# Changing a nanobody against an ABM domain-containing protein

The target was an ABM domain-containing protein from Alphaproteobacteria.

Target sequence: MYFCLSKVEFESKKSMEVLSSYSDTLAKEKGDELGILMRYRVDISENTGIVVFIYENKKDFEKHYNESIKESIDMLKTQGHWIQLNHGDIKSFTVNNNKIKLDFIDQ

Starting nanobody: EVQLVESGGGLVQAGGSLRLSCVASGITIIRLVLAWYRQPPGNERDWVATIVFKRIEYADSVKGRFTVSRDNAKNTLYLQMNSLEPEDTATYYCWDEINDIWGQGTLVTVSS

All structures and binding effects described here were predicted by computation, and none was measured.

## Candidate 1: T28N, R31L, V33A, R55H

Changing the nanobody by T28N, R31L, V33A and R55H gave a predicted loss, so the starting design remained the baseline. The candidate could not be placed reliably on the target. Originally, binder R31 and R55 formed salt bridges with target E11 and E29 respectively, V33 lay against target V18 and Y22, and T28 had no lasting contact. Removing the charges or shrinking the valine could have been responsible.

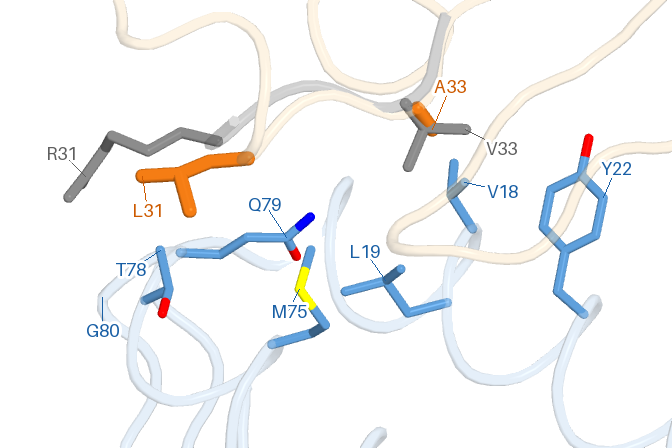
R31L and V33A are overlaid on the earlier pose near target V18, Y22 and Q79, with old side chains gray, new ones orange and target residues blue. Throughout, dashed lines are the polar contacts of just the one model drawn; the description keeps to bonds found in a majority of the models.

## Candidate 2: I29Q, R31T, K54Q, R55Y

Together, I29Q, R31T, K54Q and R55Y made a better predicted binder, which became the baseline. Binder Q54 and Y55 both hydrogen-bonded to target S68 while keeping their predecessors' packing against target E71 and L26. Binder Q29 reached target T78, T31 only grazed target Q79, and the unchanged L32 settled against target L19, M75 and Q79. Both arginine salt bridges disappeared, suggesting that the new packing and hydrogen bonds outweighed them.

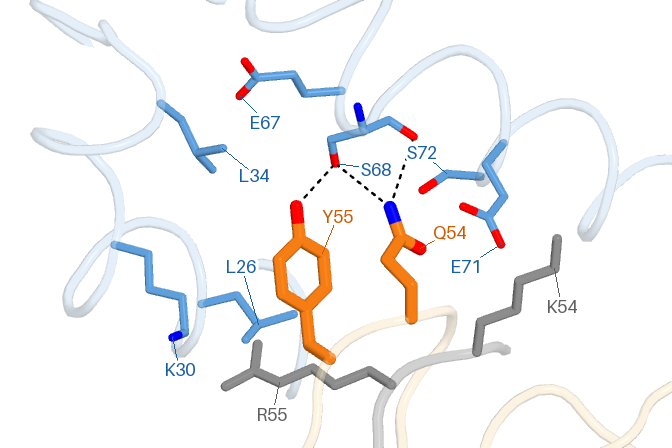
R55Y and K54Q are shown with target L26, S68 and E71.

## Candidate 3: E97Y

Predicted affinity was lower with E97Y, and the change was dropped. Binder E97 had rested against target V18 and Y22, hydrogen-bonding to the latter. No dependable pose emerged with tyrosine, whose rigid ring may have been too bulky here.

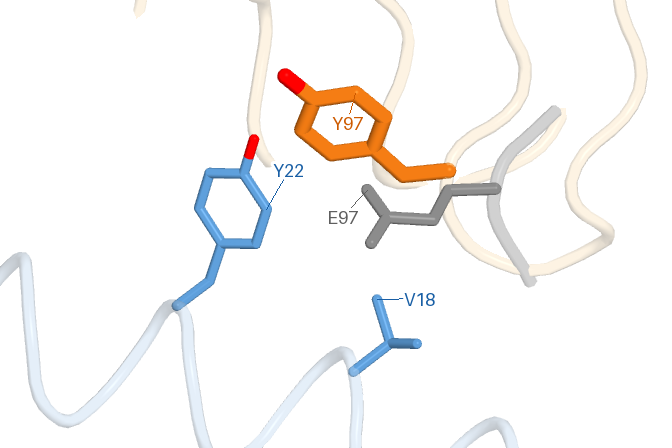
E97Y is shown beside target V18 and Y22.

## Candidate 4: V33A, F53Y

The modelled interface improved with V33A and F53Y, and both were kept. Binder A33 gave up valine's packing and only brushed target V18 and L19. Like phenylalanine, Y53 contacted target L19, S72, M75 and L76, while binder Q54 exchanged a hydrogen bond to target S68 for one to S72. The smaller alanine may have let its neighbours settle differently, but neither change was tested alone.

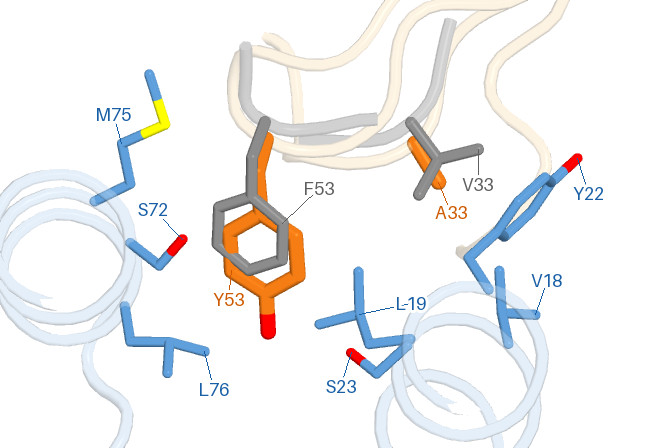
F53Y and V33A appear with target V18, L19, S72, M75 and L76.

## Candidate 5: V52A, Q54K, Y55F, D100E

V52A, Q54K, Y55F and D100E left predicted affinity about the same and were not adopted. Binder K54 and E100 gained salt bridges to target E71 and K14 respectively, but the hydrogen bonds of Q54 and Y55 were lost. The ring at binder position 55 shifted from target L26 to Y22 and T25, and A52 still touched target Y22. Gains and losses may have cancelled.

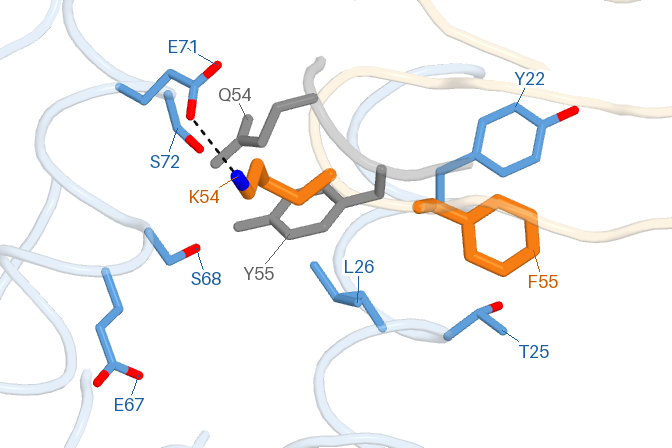
Q54K and Y55F are drawn with target Y22, T25, S68 and E71.

## Candidate 6: I30R, Y53F, Y55Q

Combining I30R, Y53F and Y55Q caused a large predicted loss, and the baseline stood. No reliable pose was found. Binder I30 had bonded to target Q79 through its backbone, which arginine could in principle also do, and phenylalanine had already served at position 53. Removing the Y55 ring from target L26 was a plausible cause, though arginine might also have disturbed its own loop.

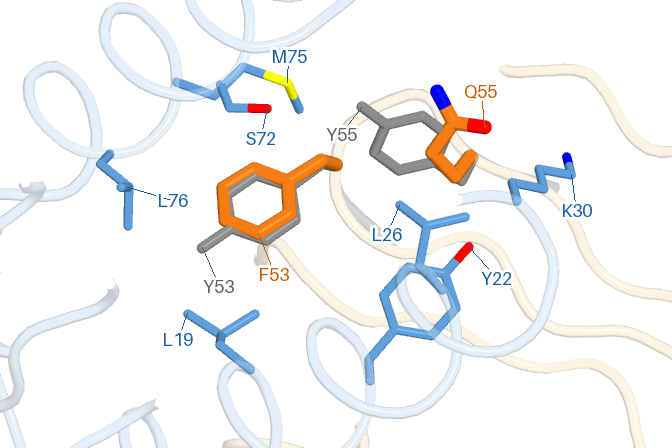
Y53F and Y55Q are shown near target L19, L26, M75 and L76.

## Candidate 7: L32R

L32R was predicted to weaken binding and was discarded. Binder L32 had nestled against target L19, M75, L76 and Q79, whereas arginine retained only Q79. Contacts also shifted around binder Q54 and Y55. A charged side chain is costly to bury, so this hydrophobic patch probably suited leucine better.

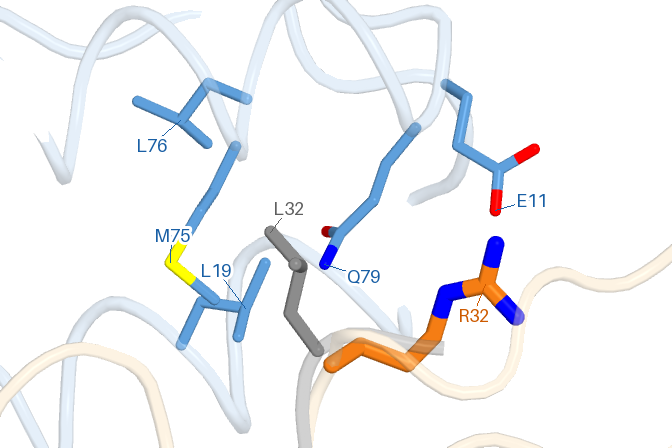
L32R appears among target L19, M75, L76 and Q79.

## Candidate 8: E97L

E97L made little difference to predicted binding, so glutamate stayed. Leucine lost the hydrogen bond to target Y22 and only skimmed target V18. That bond therefore seemed dispensable, and the earlier loss with tyrosine more likely reflected size or shape.

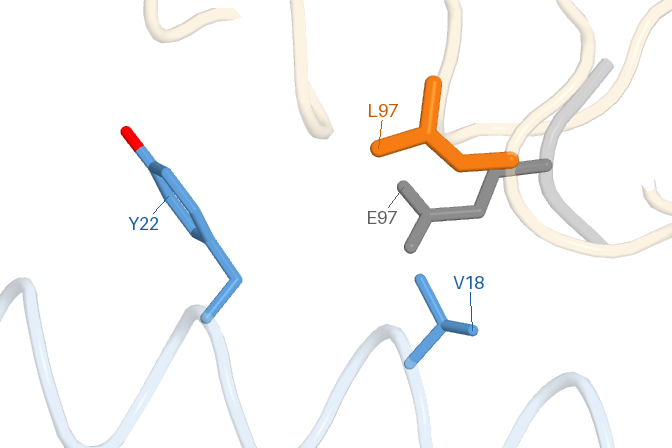
E97L is drawn next to target V18 and Y22.

## Candidate 9: E57S

With E57S, predicted affinity was essentially unchanged, and the baseline was retained. Serine removed a negative charge near target E29 but made no stable contact itself, while binder Q29 gained a hydrogen bond to target Q79. The repulsion had apparently cost little, perhaps because water screened it.

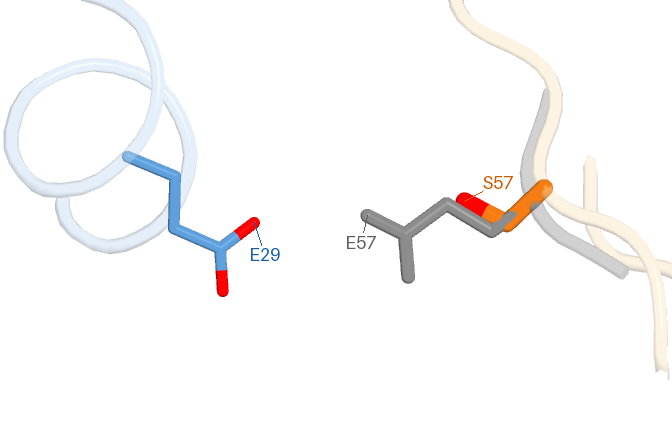
E57S is shown with target E29.

## Candidate 10: N99K

N99K produced a predicted gain and joined the baseline. Neither asparagine nor lysine made a persistent contact with the target, so the contacts did not explain this result.

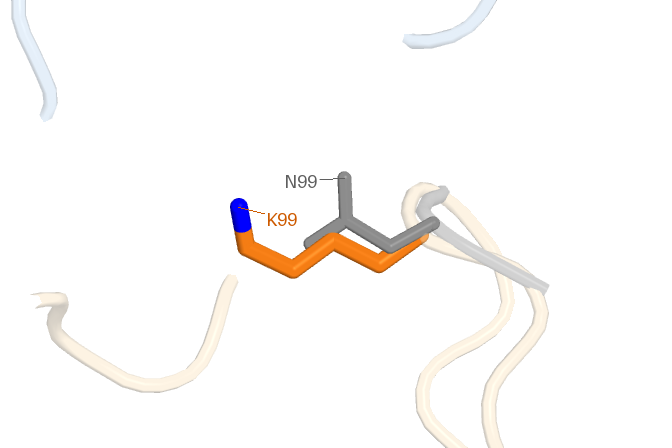
N99K is shown with no target residue near enough to draw.

## Candidate 11: V52A

On its own, V52A was predicted to be roughly neutral and was not kept. Alanine met target Y22 as valine had. Among several nearby shifts, binder Y55 traded its hydrogen bond to target S68 for packing against target Y22 and T25. Valine's extra bulk appeared unnecessary.

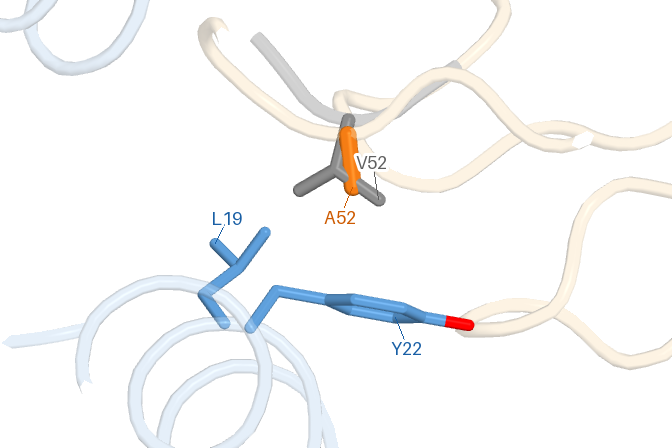
V52A appears beside target L19 and Y22.

## Candidate 12: I98G

The modelled interface deteriorated sharply with I98G, so isoleucine stayed. Binder I98 had covered target S15, V18 and L19, whereas glycine scarcely reached target K14 and S15. Target Y22 also lost its packing with binder T50 and its hydrogen bond with E97. Glycine removes hydrophobic surface and loosens the backbone, and both effects may have mattered.

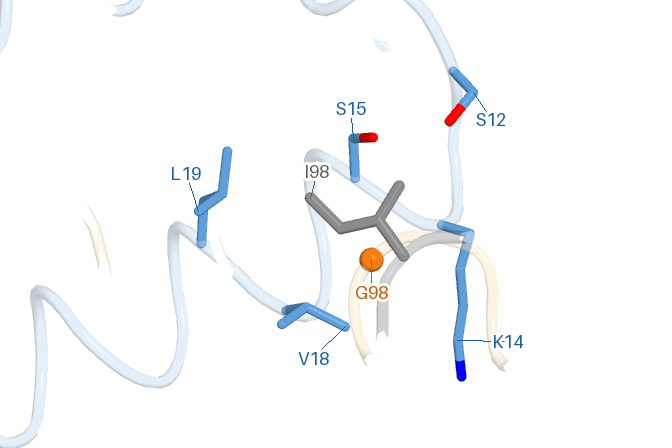
I98G is drawn with target K14, S15, V18 and L19.

## Candidate 13: T31L, Y53F, Q54K, Y55F

T31L, Y53F, Q54K and Y55F yielded a much poorer predicted binder and were rejected. Binder L31 found no steady partner, F53 kept tyrosine's contacts, and L32 lost target L76. K54 and F55 again gave up hydrogen bonds for a salt bridge to target E71 and extra ring packing. That pair had been tolerated in candidate 5, so the loss may have come from T31L, Y53F or the absence of compensating changes.

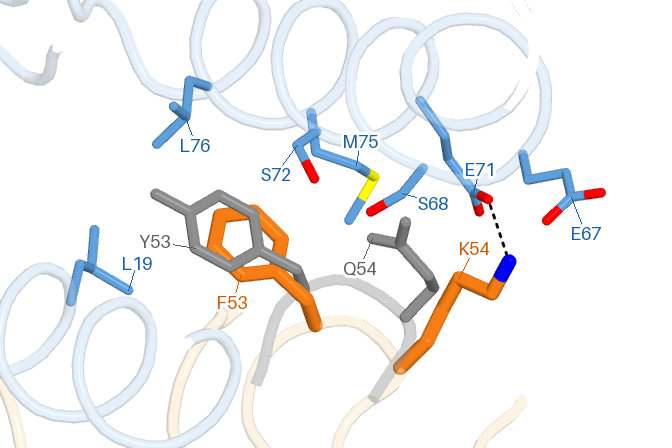
Y53F and Q54K are shown with target L19, S68, E71, S72 and L76.

## Candidate 14: I30T, T31N, T50S, Y55D

Predicted affinity fell with I30T, T31N, T50S and Y55D, and none was carried forward. Binder positions 30 and 31 met target Q79 as before. S50, lacking threonine's methyl group, lost contact with target Y22. Binder D55 touched and hydrogen-bonded to that tyrosine but left target L26 and S68. Reduced nonpolar packing at positions 50 and 55 was a likely explanation.

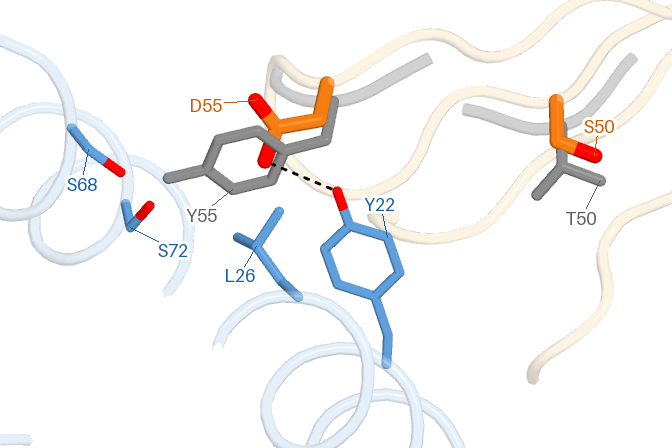
Y55D and T50S appear near target Y22, L26 and S68.

## Candidate 15: T31Y, L32F, V52W, E97M

T31Y, L32F, V52W and E97M were predicted to weaken binding greatly, leaving the baseline in place. The candidate had no trustworthy pose. Binder T31 had made only light contact and E97 had tolerated leucine, but L32 already sat against the target's hydrophobic patch and V52 against target Y22. Large rings may have crowded those sites, although no single change could be blamed.

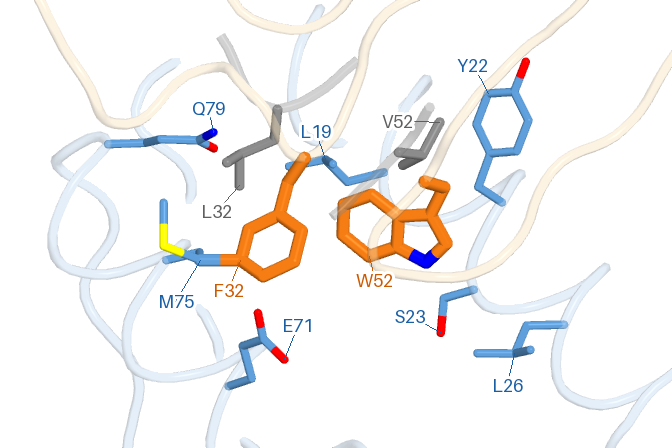
L32F and V52W are drawn with target L19, Y22, M75 and Q79.

## Candidate 16: T50I, V52A, Y53L

Predicted affinity was higher with T50I, V52A and Y53L, and all three were kept. Binder I50 and A52 still lay against target Y22, and L53 preserved the contacts with target L19, S72, M75 and L76. Binder Y55 exchanged its hydrogen bond for packing against target Y22 and T25, and Q54 shifted its packing from target E71 to S68. Since V52A alone had been neutral, the gain plausibly involved the more hydrophobic side chains at 50 and 53.

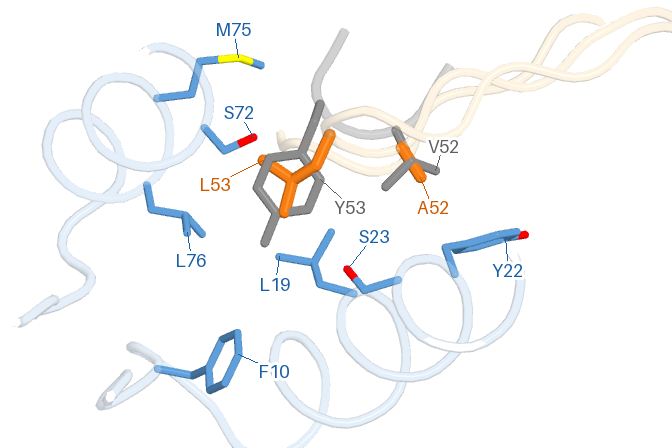
Y53L and V52A are shown with target L19, Y22, M75 and L76.

## The resulting design

Candidate 16 was the best overall and a far better predicted binder than the start, with moderate confidence in its modelled interface. It carried I29Q, R31T, V33A, T50I, V52A, F53L, K54Q, R55Y and N99K.

Final nanobody: EVQLVESGGGLVQAGGSLRLSCVASGITQITLALAWYRQPPGNERDWVAIIALQYIEYADSVKGRFTVSRDNAKNTLYLQMNSLEPEDTATYYCWDEIKDIWGQGTLVTVSS

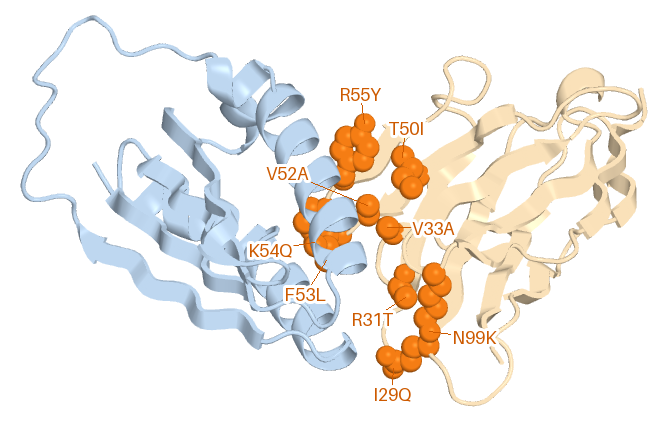
The final complex is shown with the target pale blue, the binder pale orange and the side chains that differ from the start as orange spheres.

## What the predictions favored

The predictions favored hydrophobic coverage of the target's helices. Single changes gave the clearest support to binder I98, against target S15, V18 and L19, and binder L32, against target L19, M75 and L76. Binder position 53 shared the latter patch and did not require a ring. Around target Y22 and L26, the preferred combination was isoleucine at 50, a small residue at 52 and tyrosine at 55, though this evidence came mostly from grouped changes.

In the favored design, binder Q29 and the I30 backbone hydrogen-bonded to target Q79, and binder Q54 to target S72. Lysine was preferred at 99 without an evident partner. Candidates that added salt bridges or relieved charge repulsion showed no predicted gain.

The predictions argued against glycine at 98, arginine at 32 and tyrosine at 97. Less certainly, they also disfavored large rings at 32 and 52 and the replacement of Y55 with a smaller polar residue.